A binder for this site on the glycine cleavage system H protein has to cover a small hydrophobic patch on exposed β-strands while also accommodating the charged groups, mostly carboxylates, that surround it. Burying the patch is favorable, but taking water away from those charges is costly unless they are given new partners. The starting design, a minibinder of 73 residues, met this surface with two helices. None of these binders was ever made or assayed, so the structures and the effects on binding are all predictions.

Target sequence: MALRALASRTVAALRISSRADRFVPIRTFSSKFPEDLKYAKTHEWLKAEGEKGTMGLTSFAVEELGDVVYVELPDVGSKYESGESICTVESVKASSSVYAPAGGEVLEVNESLKDAPERLNKEPYGEWLVKLKLANAKDLDSLLDAHAYHAVTKKEKH

Starting binder: SSPEERALERDEQRGLAVVERQMGKVRQEFAENPEMTREEFDELMRQLGKVRARVHEMYERKLAKARRRLAAQ

The two are predicted to dock like this:
């Protein structure tokens, strides 16, 4: 795992720069989950832009999966309800269903994941899965903001 | 075959190639890492074999569906 050395360095980095107080309003540092996204309890994110939504898996989800080896993407033009299984992700450790965070029609799938599905592990917020034409804006009302989603992940860690 | 059928066959080959690449990485790790046990290697290869089978089966179903749609036009 590439991040083990980071934990060691964090302890050793008690040398506090006086300029750190201008860097400390680090809203982005304290957020493990992008603030501009909505989240489902089943670990999908959604970026809604008008009647369109881009969806993917959170960093928490891909960490639990481990190395992703295959992603089953839906057909363009297919329609899904909120909460319906829309993708399947296969890792060395597990197979997991991905649920639509909001209902809609599939406009586009991320074709790059057919050749390099491990990009999900590297860039979970950059490597989206599906773009949807959202059927009902009210589906967004049940989604979580980053703060509420963080609380969900804390409960599942125990 | 139709353009839809050819696209599905290409997608299957892409998915199978990813699985084979992962199997190659596991073989290389086993050859190079003395801490990786034979039991760990066998389990990883077994799991990747299951993924390969599911990829193939999924595309066979998609291909059969596409052929039925074409026969009905």
């Amino acid at each position: 795992m590439a991040l083990r050395a980071l934990a060691s360095r964090t302890v050793a980095a008690l040398r506090i720069s006086s300029r750190a107080d201008r860097f400390v309003p680090i809203r982005t540092f304290s957020s493990k989950f992008p603030e501009d996204l909505k989240y489902a309890k089943t670990h999908e994110w959604l970026k809604a832009e008008g009647e369109k939504g881009t969806m993917g898996l959170t960093s928490f989800a891909v960490e639990e999966l481990g190395d992703v080896v295959y992603v089953e993407l839906p057909d363009v033009g297919s329609k899904y309800e909120s909460g319906e299984s829309i993708c399947t992700v296969e890792s060395v450790k597990a197979s997991s269903s991905v649920y639509a965070p909001a209902g809609g029609e599939v406009l586009e799938v991320n074709e790059s994941l057919k050749d390099a599905p491990e990009r999900l592990n590297k860039e979970p917020y950059g490597e989206w899965l599906v773009k949807l034409k959202l059927a009902n804006a009210k589906d967004l009302d049940s989604l979580l903001d980053a703060h509420a989603y963080h609380a969900v992940t804390k409960k599942e860690k125990h | 075959s139709s353009p839809e059928e050819r696209a599905l066959e290409r997608d299957e080959q892409r998915g199978l190639a990813v699985v084979e690449r992962q199997m190659g990485k596991v073989r290389q790790e086993f050859a190079e890492n003395p801490e990786m046990t034979r039991e760990e290697f066998d389990e990883l290869m077994r799991q990747l074999g299951k993924v390969r089978a599911r990829v193939h089966e999924m595309y066979e179903r998609k291909l059969a569906k596409a052929r039925r749609r074409l026969a009905a036009q």

On the binder's first helix, Asp11, Arg14 and Arg21 formed salt bridges with the target's Lys114, Asp115 and Glu118, respectively. The second helix lay across the target's Val69, Tyr70, Glu72 and Glu90. Each mutant was made from the best design so far and compared with it.

The first mutation was Gln47→Asn, on the second helix, where the glutamine only grazed the target's Val92. The mutant ranked higher, and Asn47 was carried forward. The asparagine brushed both Val92 and Lys93 in that target loop, while the binder's Val18 lost its packing against the target's Asp115. Such light contacts explain little, though a shorter amide may have fitted more easily beside the loop.

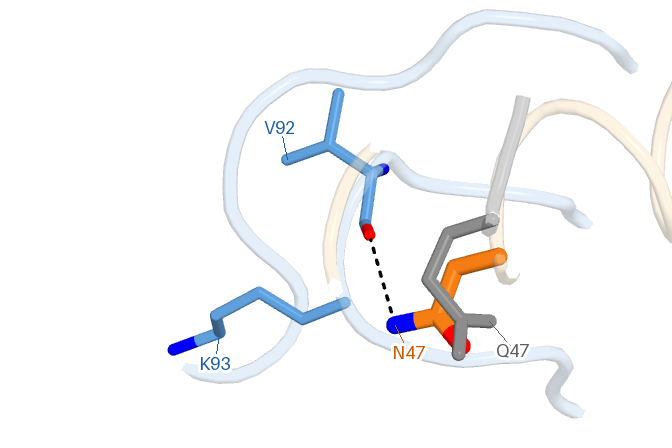
Gln47→Asn beside Val92 and Lys93, with the old side chain in gray, the new one in orange and the target's residues in blue. These views use one predicted model apiece and draw its polar contacts as dashes; the discussion ignores those that don't recur across predictions.

Arg14→His replaced a first-helix arginine that rested on the target's Asp115 and formed a salt bridge with it. This mutation was expected to reduce affinity and was not kept. The mutant could not be placed on the target with confidence. Histidine is shorter and mostly uncharged at neutral pH, which probably made it a poorer partner for the carboxylate.

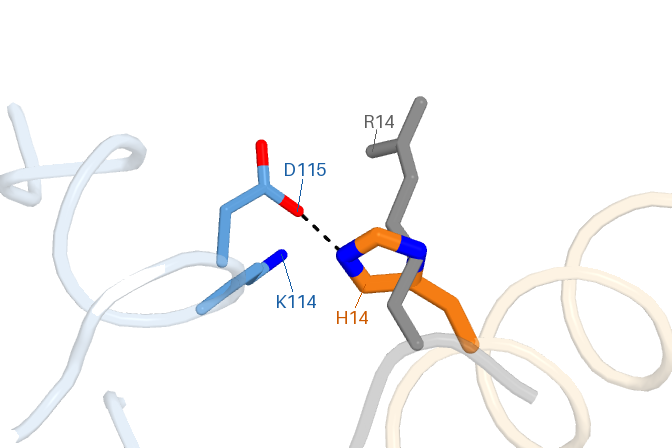
Arg14→His, with the target's Lys114 and Asp115.

Next door, Gly15→Tyr put an aromatic ring where the binder had made only glancing contact with the target's Tyr70 and Lys114. The mutant ranked lower, and no reliable binding geometry emerged. A glycine already within touching distance of the target suggests a close approach, with little room for so large a side chain.

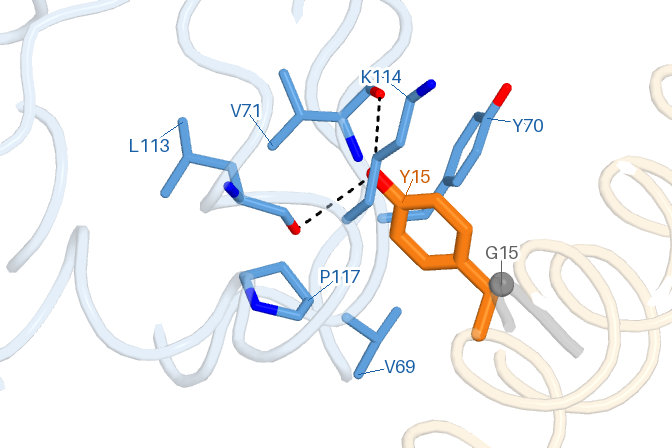
Gly15→Tyr among target residues including Val69, Tyr70, Lys114 and Pro117.

The binder's Asp11 packed against the target's Lys114 and paired with its charge. Asp11→Thr was predicted to be strongly deleterious, and it left the binder's placement uncertain. Threonine has no charge to offer the lysine, and its β-branch is not especially favorable in a helix. Loss of the ion pair was the likelier cause.

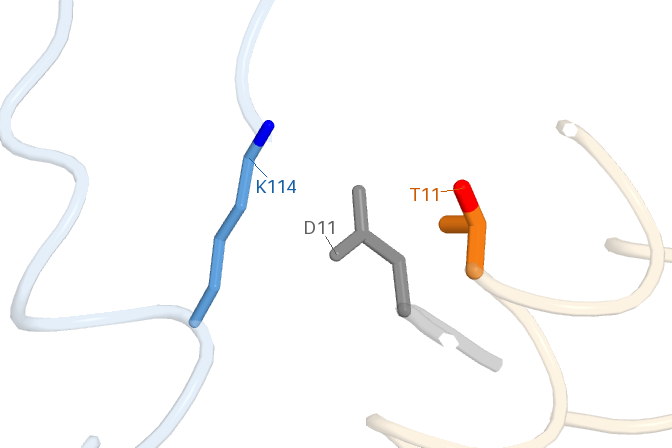
Asp11→Thr opposite the target's Lys114.

Arg21→Tyr changed the residue further along the first helix that formed a salt bridge with the target's Glu118. This mutant ranked lower, so the arginine stayed. The tyrosine found no consistent partner on the target, and the binder had apparently given up a favorable charge interaction for nothing in return.

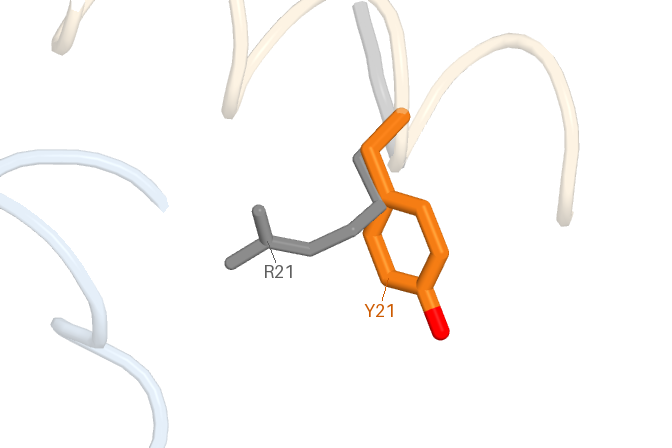
Arg21→Tyr, with the old binder superimposed on the new pose and no target residue near enough to be drawn.

With Arg14→Trp, a large indole took the place of the arginine paired with the target's Asp115. The prediction was for reduced affinity. Tryptophan still lay against Asp115 but could not form the salt bridge, and the binder's Asp11 stopped packing against the target's Lys114. Taken with the histidine result, this suggested that a ring was no substitute for a flexible, positively charged side chain here.

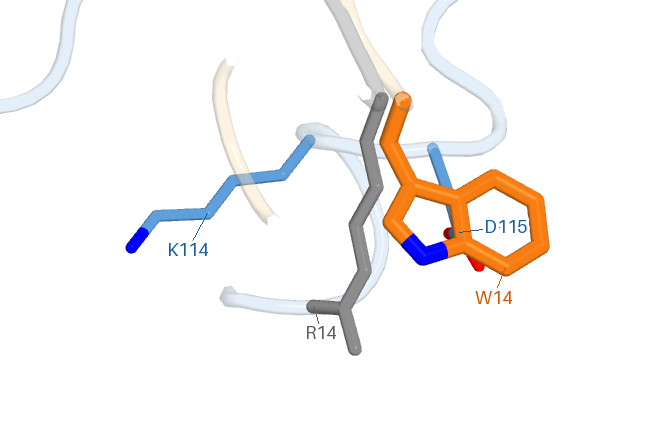
Arg14→Trp next to Lys114 and Asp115 of the target.

On the second helix, Arg61→Lys exchanged one basic residue for another at a salt bridge with the target's Glu72. The mutation was predicted to be neutral, and Arg61 was retained. Lysine made no persistent contact with the target. Either this bridge contributed little in that design, as is common for exposed ion pairs, or a positive charge in the vicinity was enough.

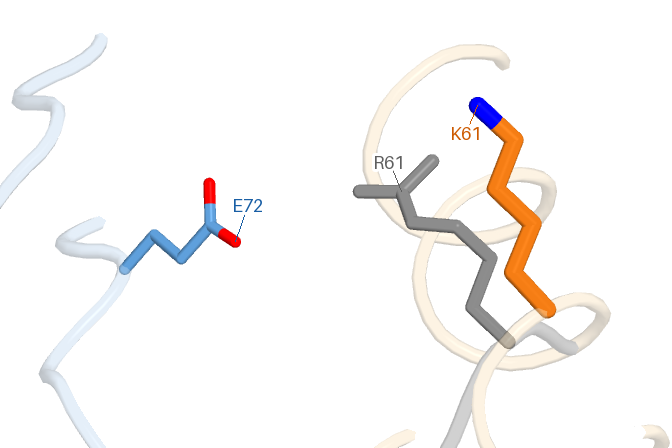
Arg61→Lys and the target's Glu72.

Arg54→Tyr altered a second-helix residue that lay along the target's Glu90 and formed a salt bridge with it. The ranking was essentially unchanged, and the arginine remained. Tyrosine turned to different target residues, packing against Tyr70 and hydrogen bonding to Glu72. Those interactions plausibly made up for the ones lost at Glu90, a compensation that tyrosine had not found at position 21.

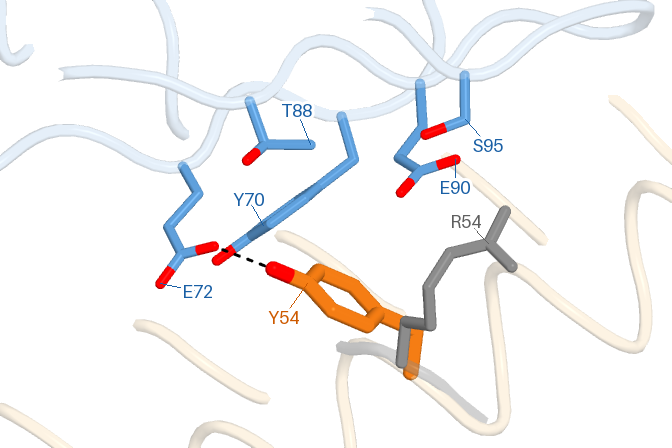
Arg54→Tyr, with the target's Tyr70, Glu72, Thr88, Glu90 and Ser95.

Asn47→Ile put a branched hydrocarbon in place of the amide that skimmed the target's Val92 and Lys93. It ranked lower, and the complex had no well-defined arrangement. A neighboring valine might seem to invite a hydrophobic partner, but loops also expose backbone polar groups, and these may have been better served by asparagine.

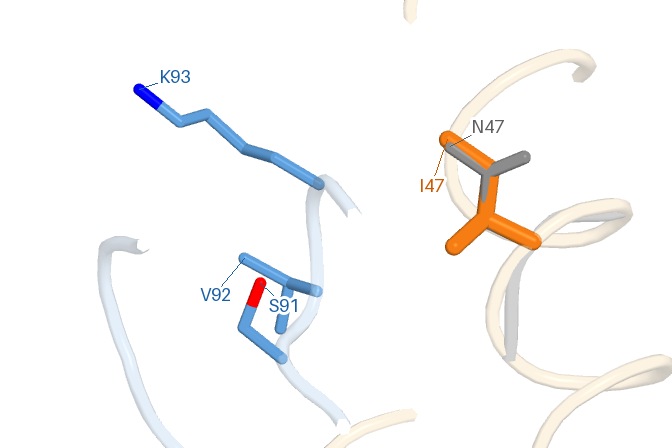
Asn47→Ile, overlaid on the earlier design's pose beside the target's Ser91, Val92 and Lys93.

The binder's Leu48 touched both Val69 and Val92 of the target, and Leu48→Phe enlarged it while keeping it hydrophobic. The mutation was predicted to be deleterious. Phenylalanine held on to Val92 alone and the binder shifted, so that its Val51 no longer packed against the target's Glu90 and its Lys62 lost a salt bridge with the target's Asp75. The rigid ring probably could not fit where leucine had, with consequences well along the helix.

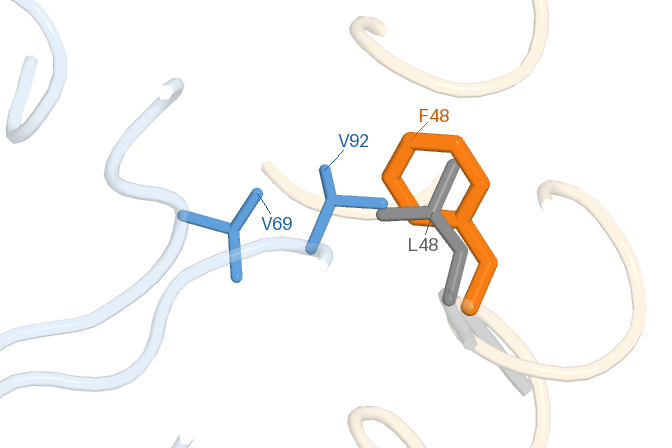
Leu48→Phe near the target's Val69 and Val92, with the old binder superimposed on the new pose.

One helical turn on, Val51→Ala trimmed a side chain that sat against the target's Val69 and Glu90. Affinity was expected to fall, and the modelling gave no trustworthy placement for this mutant. Alanine is the better helix former, but removing two methyl groups presumably left the target's strands less well covered.

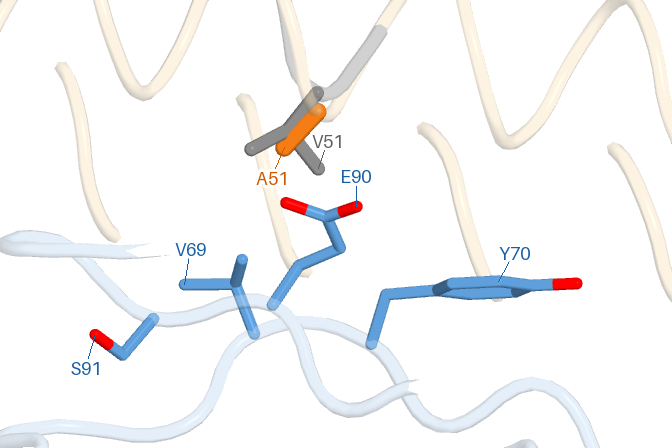
Val51→Ala facing Val69, Tyr70, Glu90 and Ser91 of the target.

Leu48→Pro returned to the leucine spanning the target's Val69 and Val92. The mutant ranked far lower, with no dependable model of the bound state. Proline lacks the backbone NH needed for helical hydrogen bonding, so it probably distorted the second helix in addition to removing the leucine's hydrophobic reach.

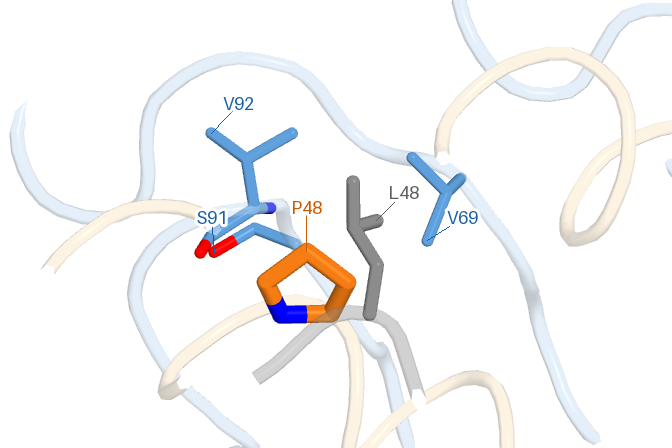
Leu48→Pro, overlaid on the earlier design's pose, with the target's Val69, Ser91 and Val92.

Back on the first helix, Val18→Tyr changed a residue nestled against the target's Val69 and Pro117. A large loss of affinity was predicted, and how the mutant would sit on the target was unresolved. The simplest reading is steric, since a space that accommodated valine may have been much too small for a phenol ring.

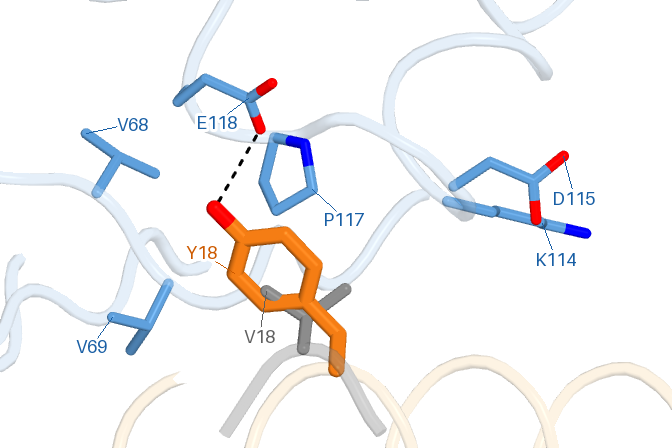
Val18→Tyr among target residues including Val69, Lys114, Asp115 and Pro117.

In the Asn47→Tyr mutant, an aromatic side chain replaced the asparagine lightly touching the target's Val92 and Lys93. It ranked far below the best design so far and yielded no convincing complex. With glutamine, isoleucine and tyrosine all behind asparagine, this position seemed to prefer a side chain both small and polar.

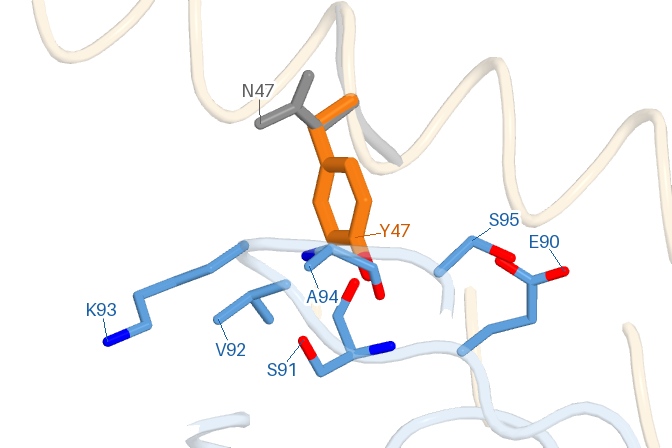
Asn47→Tyr, overlaid on the earlier design's pose alongside target residues Glu90 to Ser95.

Arg14→Lys substituted an amine for the guanidinium that paired with the target's Asp115. The predicted effect was neutral, so Arg14 was left in place. Lysine packed against Asp115 without a defined salt bridge, and the binder's Val18 regained contact with that same aspartate. Because lysine was tolerated where histidine and tryptophan were not, a flexible cation near Asp115 probably mattered more than the exact geometry of the pair.

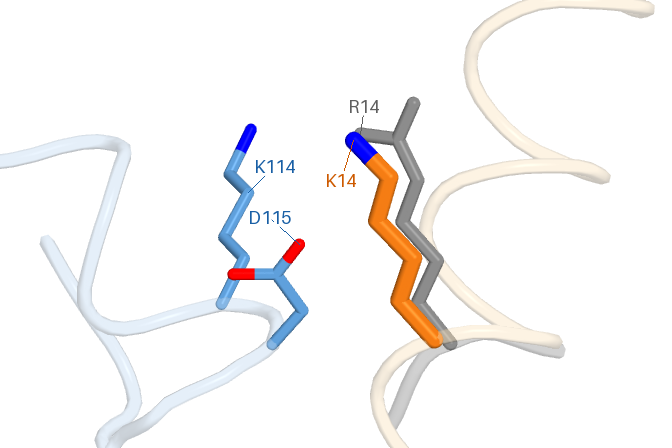
Arg14→Lys beside the target's Lys114 and Asp115.

Val18→Asn introduced a polar side chain of similar size where valine contacted the target's Val69 and Pro117. The mutation was expected to enhance affinity, and it joined Asn47 in the best design so far. Asparagine kept both contacts and added a hydrogen bond to the backbone of the target's Lys114. Elsewhere, the binder's Arg14 gained packing against Lys114, while its Lys62 lost the salt bridge to the target's Asp75. The benefit likely came from satisfying a backbone group without adding much bulk.

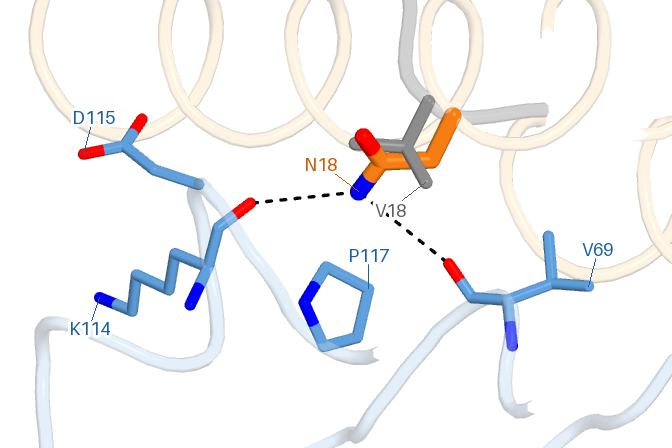
Val18→Asn, with Val69, Lys114, Asp115 and Pro117 of the target.

In that background, Met58→Val shortened a second-helix side chain lying over the target's Tyr70 and Glu72. The mutant ranked far higher, and Val58 was kept. Valine touched the same two residues, but contacts changed around it. The binder's Leu48 gained packing against the target's Val69, Arg61 a salt bridge to the target's Glu72, and Lys62 a hydrogen bond to the backbone of the target's Leu73. Meanwhile the binder's Tyr59 lost both its hydrogen bond and its packing with Tyr70. A compact residue may have let the whole helix settle more favorably, outweighing that loss.

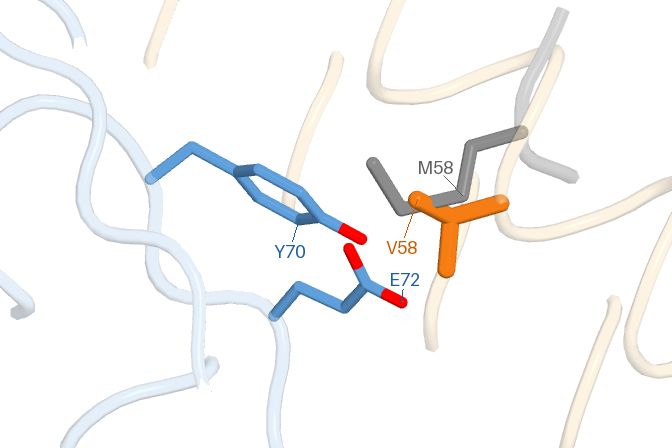
Met58→Val over the target's Tyr70 and Glu72.

Val58→Ile added a single carbon to the valine now resting on the target's Tyr70 and Glu72. This was predicted to be deleterious, and valine stayed. Isoleucine reached the same partners, but the binder's Arg54 no longer packed against the target's Glu90. Since both residues are β-branched, valine's advantage over isoleucine, as over methionine, probably lay in its smaller size.

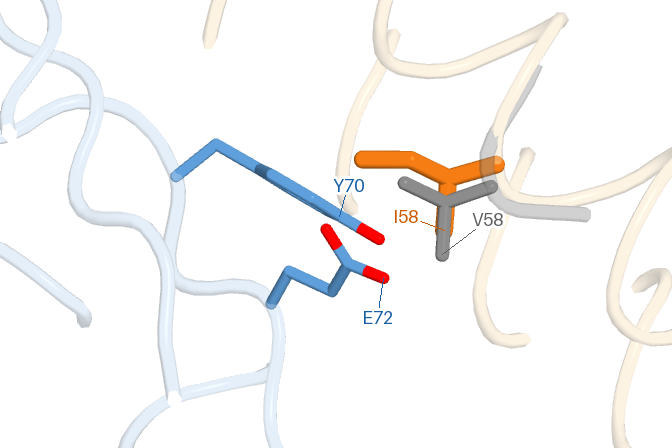
Val58→Ile against Tyr70 and Glu72 of the target.

The best design overall carried Val18→Asn, Gln47→Asn and Met58→Val. It ranked far higher than the starting design, and its interface was predicted with confidence.

Final binder: SSPEERALERDEQRGLANVERQMGKVRQEFAENPEMTREEFDELMRNLGKVRARVHEVYERKLAKARRRLAAQ

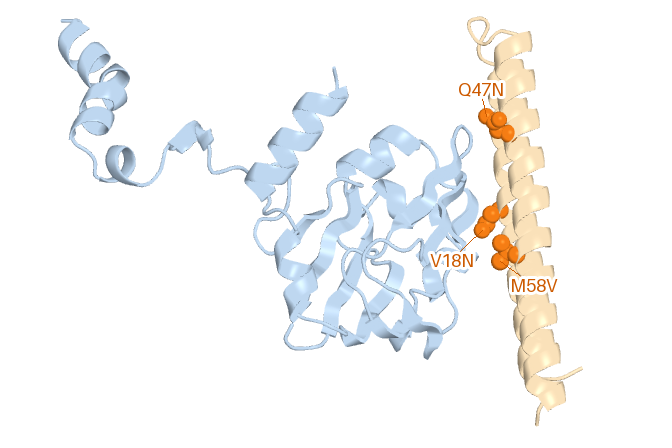
The whole final complex, with the target in pale blue, the binder in pale orange and the side chains that differ from the start as orange spheres.

Over the target's hydrophobic patch, the predictions favored closely sized aliphatic side chains. The binder's Leu48 spanned the target's Val69 and Val92, Val51 covered the target's Val69 and Glu90, and Val55 and Val58 met the target's Tyr70. Where the target offered backbone, short amides were preferred: in the final model, the binder's Asn18 and Asn47 hydrogen bonded to the main chain of the target's Lys114 and Val92, respectively.

Around that center, the predictions favored complementary charge, with an acid at binder position 11 for the target's Lys114, arginine or lysine at 14 for its Asp115, and arginine over tyrosine at 21, although the bridge from that position was absent in the final model. The binder's Arg54, Arg61, Lys62 and Lys65 faced the target's Glu90, Glu72 and Asp75, and this edge allowed some latitude, accepting tyrosine at 54 or lysine at 61. The changes to avoid, by these predictions, were aromatic rings at 14, 15, 18, 47 and 48, isoleucine at 47, proline within the second helix, loss of the acid at 11, and departures from valine toward a smaller residue at 51 or a larger one at 58.